Mutational analysis of a nanobody designed against a plasmid stabilization system protein

Target, a plasmid stabilization system protein from Pseudomonadota: MKPAVFHPEALAELQEQAVFYEERSAGLGERFAVQVEAAVSLAVSMPGIGSPYRHGTRRVLPKDFPHSVVYREMADSLVILAVAPFKRKPAYWRHRK

Starting nanobody (both chains numbered sequentially): QVQLVESGGGLVQAGGSLRLSCAASRRLDDSYVVAWFRQAPGKEREFVAKIRWSDGSTTYGDSVKGRFTISRDKGKNTVYLQMDSLKPEDTAVYYCAALGYERRGYIVRLGFYWGQGTQVTVSS

Predicted structure:
Amino acid sequence: MKPAVFHPEALAELQEQAVFYEERSAGLGERFAVQVEAAVSLAVSMPGIGSPYRHGTRRVLPKDFPHSVVYREMADSLVILAVAPFKRKPAYWRHRK
Amino acid sequence: QVQLVESGGGLVQAGGSLRLSCAASRRLDDSYVVAWFRQAPGKEREFVAKIRWSDGSTTYGDSVKGRFTISRDKGKNTVYLQMDSLKPEDTAVYYCAALGYERRGYIVRLGFYWGQGTQVTVSS
């Protein structure tokens, strides 16, 4: 298995969205973080399990939240490129490496 | 795991000031954001302010902009919330939260940690 590495902008997305959810309902931001963690862990254990996606990436979906965890397998790591809301423009993250 | 302990709450008259502290039990790495939330009885939890551990960049909730200042001291593993020009509607329990990620081998943990809260009461 390869370690997961968050692109800084993907981490920022996760943190901003967790704050947003927590303000909507106490505990919801924490649930979001738990579901993203589970999705990332799945991708680390089975890199091919995500659906093929744009620009040589794959995506897995956190349970119960309208987001895609977008990742690319590299030689030494699995890079998390985005924690992308469904409503954002497709491939807005495409320049992240 | 990270434990967070808030302090500095209390009773203050409107127009007054308080400074809250949130001490982390260990050094936070640069992946972390530390945030303050507040919750008054019968109301929704409200975002107050957050600070990025790495570069100190800040974001404020609309209801506190210009009156509250968040800061951090990496050497003391502590985040501060300076609250000026306090109003009765600022009365709430204030909670510190930290969110980041840690790797331990192949395991990724998204840490979302909360303090116990500290009461702030602003009298008119």

All structures and effects on binding were inferred computationally, and none was measured.

(1) The predicted affinity of the L99I/I107R variant increased. In CDR3, I99 kept the leucine's packing and backbone hydrogen bond with target Q15, while R107 grazed target S41, which the isoleucine had not steadily reached. These small differences did not explain the gain. The variant became the template, the best design so far, on which subsequent mutations were made.

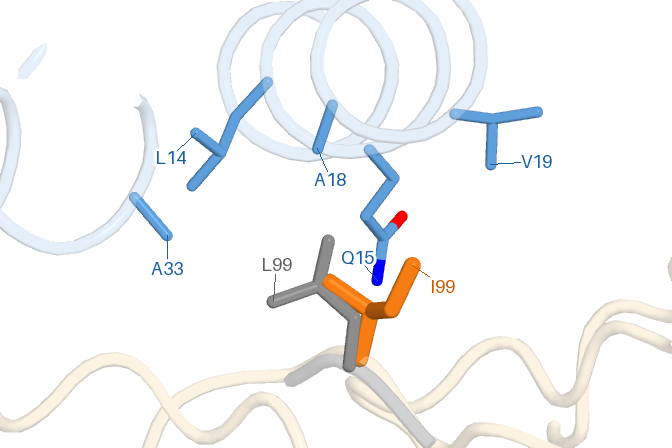
L99I near target L14, Q15, A18, V19 and A33, with the old side chain gray, the new one orange and target residues blue. The close-ups each come from a single predicted structure, whose polar contacts are dashed; the description keeps to bonds found in a majority of the models.

(2) With R104I, the nanobody was expected to bind about equally well. Neither side chain at this CDR3 position made steady contact with the target, which probably made the charge dispensable. The template was unchanged.

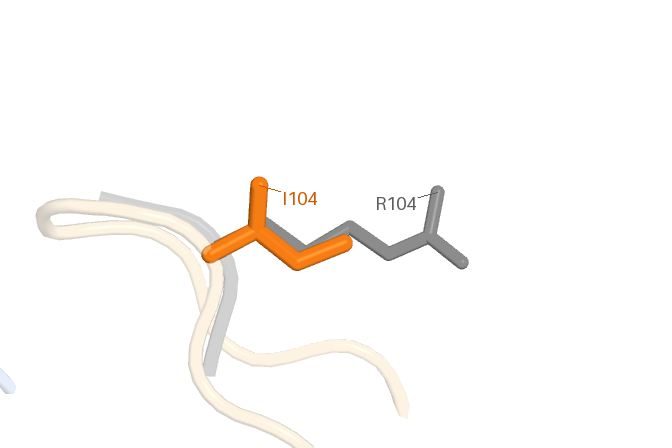
R104I, with no target residue close enough to be drawn.

(3) Modelled binding after Y106G moved sharply downward. The CDR3 tyrosine had packed against the target's N-terminal M1, K2 and P3, whereas glycine held no steady contact. Distant interactions also shifted, and binder F47 lost its backbone hydrogen bond to target E23. The ring probably anchored this end of the loop, and it was retained.

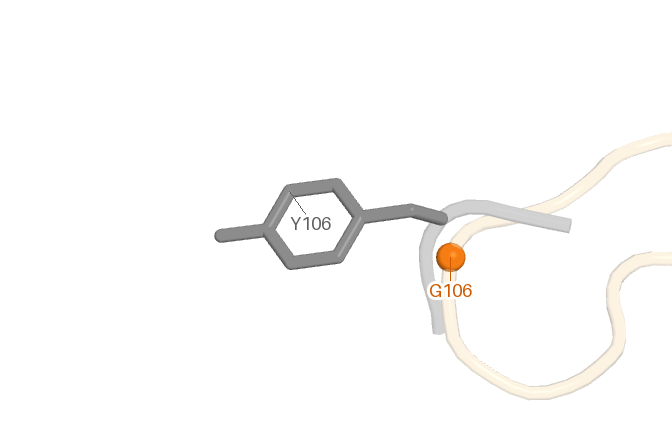
Y106G, with the old binder laid onto the new pose and no target residue close enough to be drawn.

(4) In the model, S31G/Y101F appeared to leave the nanobody worse at binding. G31 in CDR1 preserved the backbone hydrogen bond to target Q15, and F101 in CDR3 packed on target F6 and L11 as the tyrosine had. However, binder L110 lost its backbone hydrogen bond to target E37. Neither mutation could be blamed individually, and both were dropped.

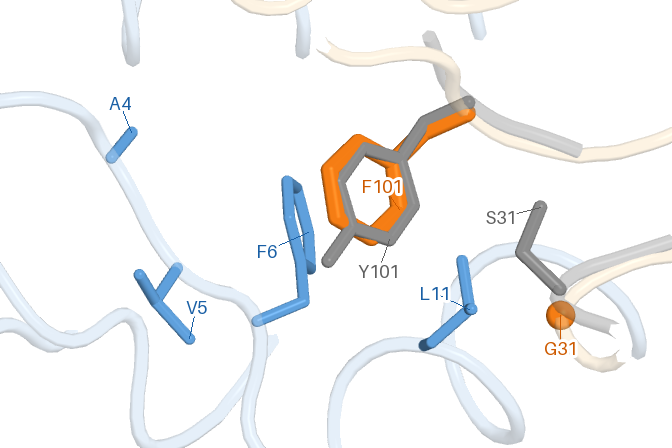
Y101F and S31G, with target A4, V5, F6 and L11.

(5) For R109Y, the prediction was binding much like the template's. Arginine and tyrosine each only brushed target E37, suggesting that the positive charge at this CDR3 position had contributed little. R109 stayed in place.

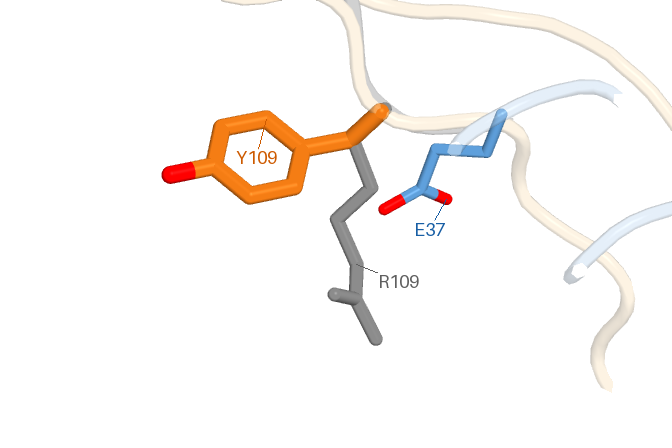
R109Y beside target E37.

(6) Swapping in I99L, Y101F and R107V gave a weaker predicted binder. L99 kept the backbone hydrogen bond to target Q15 but not the packing, and V107, like arginine, skimmed target S41. F101 shifted from target F6 toward L14 and Q15, while binder L110 lost target F6 and V36. A new salt bridge from binder R109 to target E37 apparently could not offset this looser hydrophobic packing. The set was discarded.

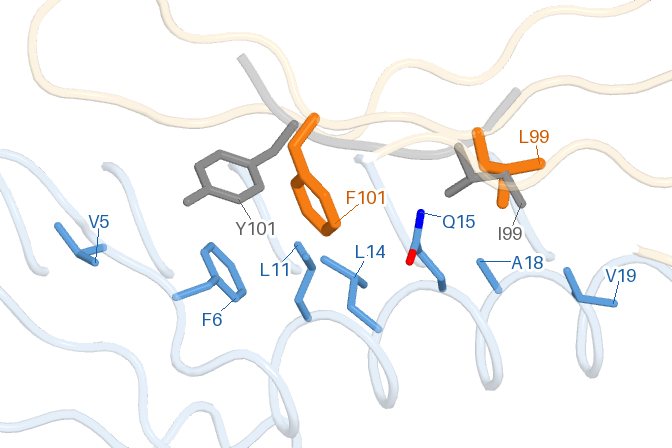
Y101F and I99L, with target F6, L11, L14, Q15 and V19.

(7) The computed affinity of the F112T variant decreased greatly. The CDR3 phenylalanine had lain against target A18, G29 and E30, where small residues leave room for a flat ring. Threonine was probably too short to cover this surface, although the variant could not be placed confidently enough to assign contacts. F112 was kept.

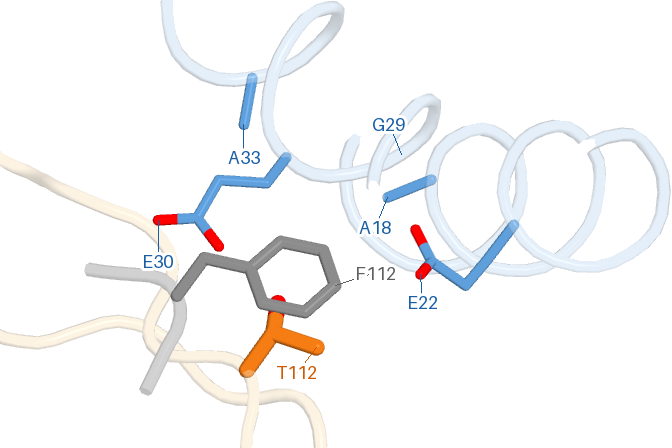
F112T with target A18, E22, G29, E30 and A33.

(8) When V33I and Y101S were made together, the nanobody was predicted to bind far worse. In CDR1, I33 extended the valine's contact with target Q15 to E16 and V19, while S101 kept target L11 but lost F6. Binder K50 and R52 gained salt bridges, yet framework F37 and F47 both lost target V19. The charge pairs seemed a poor substitute for aromatic packing, and neither mutation was adopted.

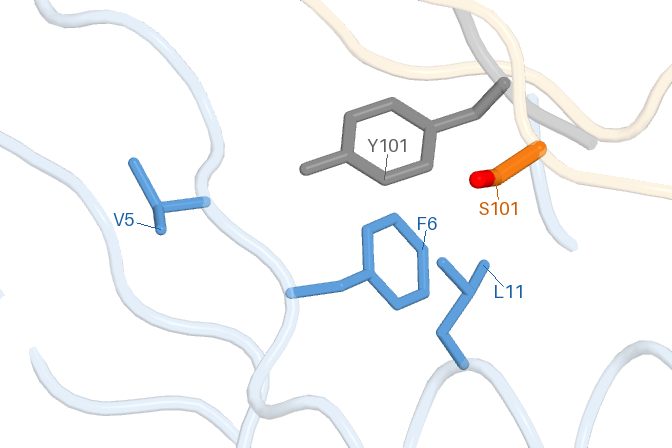
Y101S with target V5, F6 and L11.

(9) According to the model, V108T moved binding steeply downward. The CDR3 valine had packed on target A4 and V40. Threonine, similar in shape but polar, replaced that packing with a hydrogen bond to the A4 backbone, and nearby binder L110 lost its hold on target E37. The site appeared to need a nonpolar side chain, and the template stood.

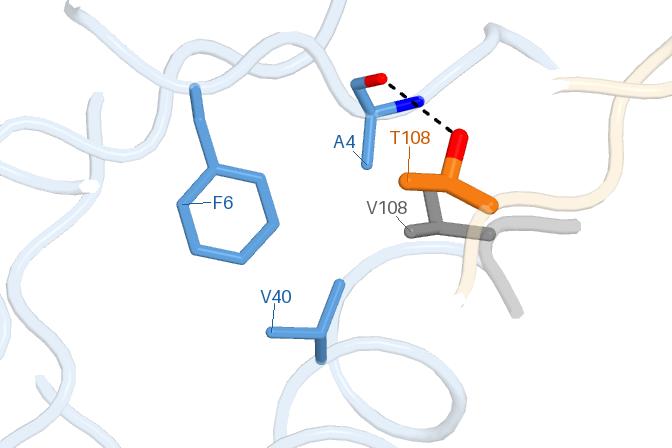
V108T with target A4, F6 and V40.

(10) S31F/L110F appeared to reduce modelled binding. F31 added packing on target L11 and kept the backbone hydrogen bond to Q15. In CDR3, F110 touched the same target residues as leucine (F6, L14, A33, V36 and E37) but lost the backbone hydrogen bond to E37. The larger ring may have displaced the loop, although its effect was not isolated. The pair was set aside.

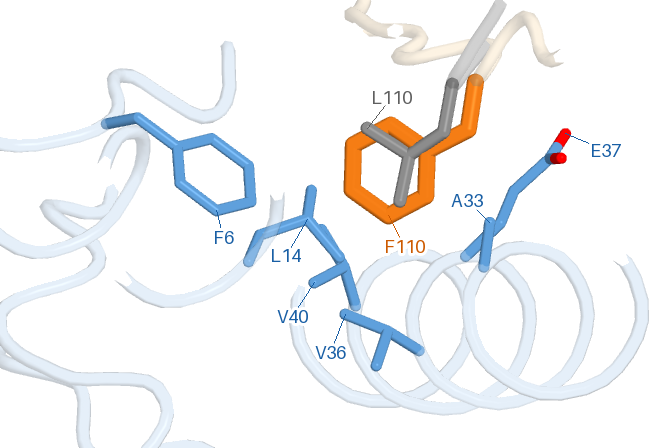
L110F with target F6, L14, A33, V36, E37 and V40.

(11) For R52K/V108L/R109H, tighter binding was predicted. Position 52 in CDR2 made no steady contact before or after. L108 still packed on target A4 and now reached F6 in place of V40, while H109 turned a glancing contact with target E37 into a hydrogen bond. Either CDR3 change could plausibly have helped, and all three mutations entered the template.

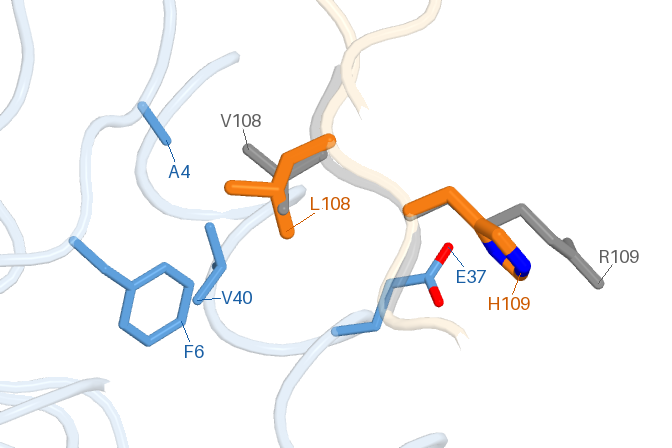
V108L and R109H with target A4, F6, E37 and V40.

(12) Introducing V33G left the nanobody a weaker binder in the prediction. Valine had packed on target Q15, which glycine scarcely reached. Losing that packing, perhaps together with added backbone flexibility, was the likely cost. V33 remained.

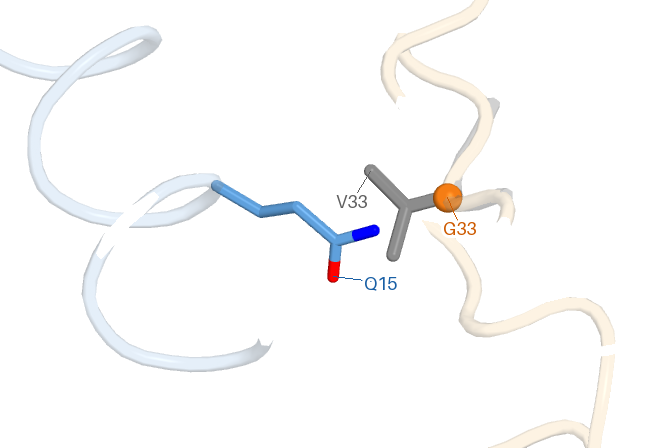
V33G beside target Q15.

(13) The predicted affinity of the K50L/Y101W/L110Y variant fell substantially. L50 in CDR2, like the lysine, only grazed target V19. Y110 kept target A33 and E37 but lost F6, L14 and V36, while W101 spread onto L14, V36 and E37. Framework R45 also lost its packing on target E22 and A26. The two enlarged side chains may have competed for one hydrophobic patch, and the variant was abandoned.

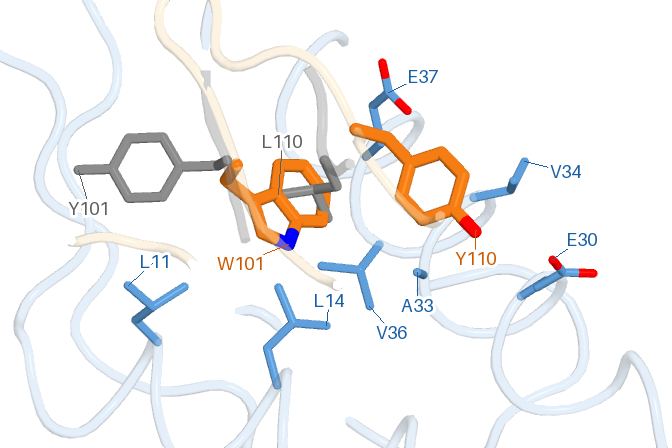
L110Y and Y101W with target L11, L14, A33, V36 and E37.

(14) With Y32D and I99R, the nanobody was expected to bind much worse. D32 in CDR1 lost the tyrosine's faint contact with target Q15. R99 still packed on Q15, but the backbone hydrogen bonds to it from binder positions 99 and 31 both disappeared. One or both new charges may have disturbed the loops around this glutamine. Neither was carried forward.

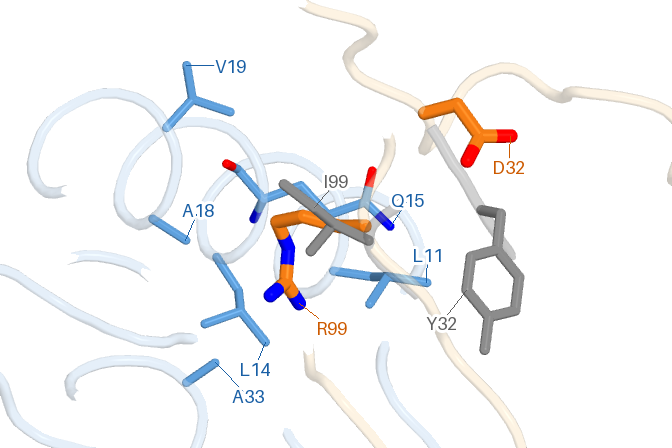
I99R and Y32D with target L11, L14, Q15, A18 and V19.

(15) Computed binding after F112Y moved strongly downward. Tyrosine kept the packing on target G29 and E30 and added hydrogen bonds to E22 and the E30 backbone. Meanwhile, framework F37 and F47 lost target V19, and R45 lost its packing on target E22. Accommodating the hydroxyl apparently shifted the neighboring framework contacts, so phenylalanine was retained.

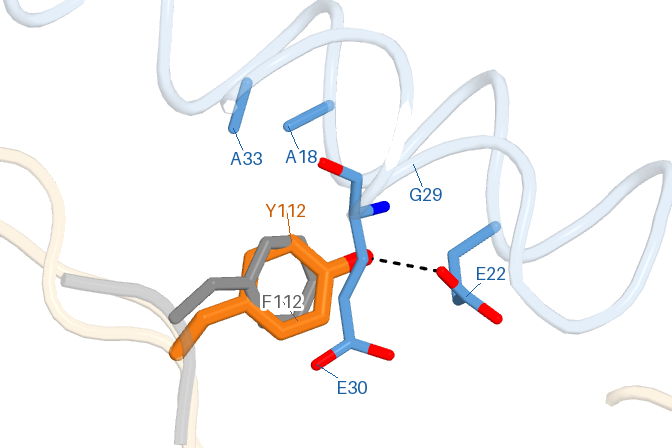
F112Y with target A18, E22, G29, E30 and A33.

(16) In the model, H109K appeared to leave the nanobody far worse at binding. Lysine packed against target E37 without the histidine's hydrogen bond. Binder R107 and K50 formed salt bridges with target E37 and E23, respectively, but framework packing on target V19 and E22 was lost. Because arginine and tyrosine had been interchangeable here, this rearrangement may have mattered more than the missing bond. H109 was kept.

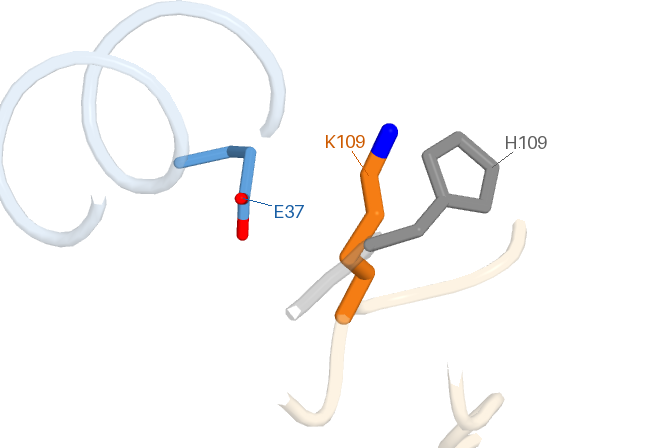
H109K beside target E37.

(17) For V33G/R107Y/L108F, the model indicated much looser binding. G33 again gave up most contact with target Q15, and neither residue at 107 engaged the target steadily. F108 moved from target A4 and F6 to E37 and V40, while framework R45 lost packing on target E22 and A26. V33G had been unfavorable alone, and a poorly fitting ring at 108 may have added to the cost. The template was unchanged.

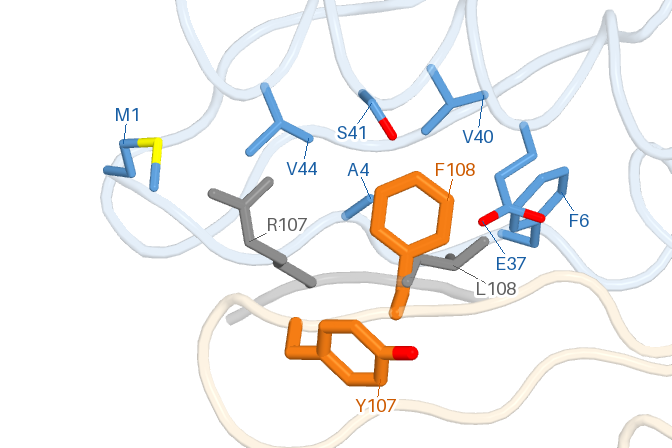
L108F and R107Y with target A4, F6, E37, V40 and S41.

(18) Swapping in L110I produced a stronger predicted binder. Isoleucine preserved the packing on target F6, L14, A33, V36 and E37, and the backbone hydrogen bond to E37. In addition, binder Y101 gained a hydrogen bond to the backbone of target F6, and L108 reached target V40. Branching closer to the backbone may have seated the surrounding loop better. This variant became the template.

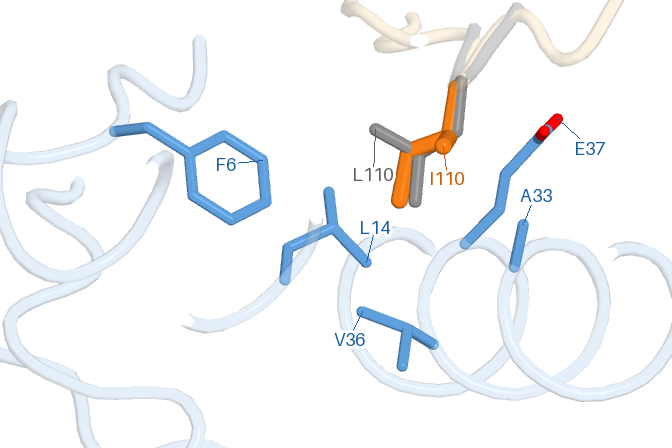
L110I with target F6, L14, A33, V36 and E37.

(19) The modelled affinity of the I99S/Y101W variant decreased markedly. S99 still touched target Q15, but positions 99 and 31 lost their backbone hydrogen bonds to it. W101 kept target L11 while losing both packing and hydrogen bonding with F6, and framework F37 and F47 lost target V19. The two effects could not be separated, and both mutations were dropped.

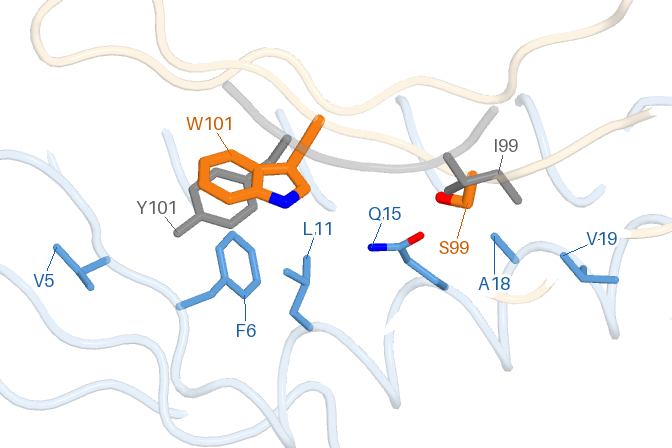
I99S and Y101W with target F6, L11, Q15, A18 and V19.

The best design overall was variant 18, carrying R52K, L99I, I107R, V108L, R109H and L110I. It had a confidently modelled interface and was predicted to bind far better than the starting nanobody.

Final sequence: QVQLVESGGGLVQAGGSLRLSCAASRRLDDSYVVAWFRQAPGKEREFVAKIKWSDGSTTYGDSVKGRFTISRDKGKNTVYLQMDSLKPEDTAVYYCAAIGYERRGYRLHIGFYWGQGTQVTVSS

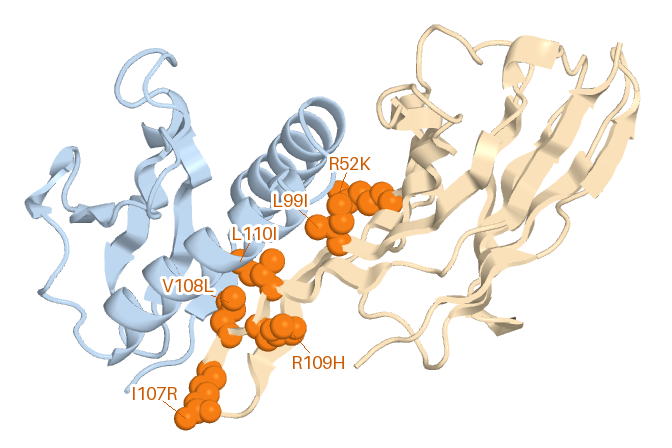
The final complex, with the target pale blue, the binder pale orange and side chains that differ from the start as orange spheres.

For this target, the predictions favored a CDR3 that covered the hydrophobic surface around target A4, F6, L14, V36 and V40 with branched aliphatic side chains: isoleucine at binder position 110 and leucine at 108. Binder Y106 covered the target's N-terminus, Y101 engaged target F6 and L11, and F112 lay over target A18, G29 and E30. Binder V33 and I99 packed on target Q15, and H109 hydrogen-bonded to target E37. Framework F37, R45, F47 and W114, never mutated, held the helix bearing target V19, E22 and E23.

The predictions disfavored glycine at binder positions 33 and 106, threonine at 108 and 112, tyrosine at 112 and lysine at 109. Aromatics at 108 or 110 and every replacement of Y101 also fared poorly, although only in combination with other mutations. Position 104 tolerated the loss of its charge. Overall, the model favored modest aliphatic refinements, whereas new hydrogen bonds or salt bridges did not compensate for lost hydrophobic packing, notably on target V19.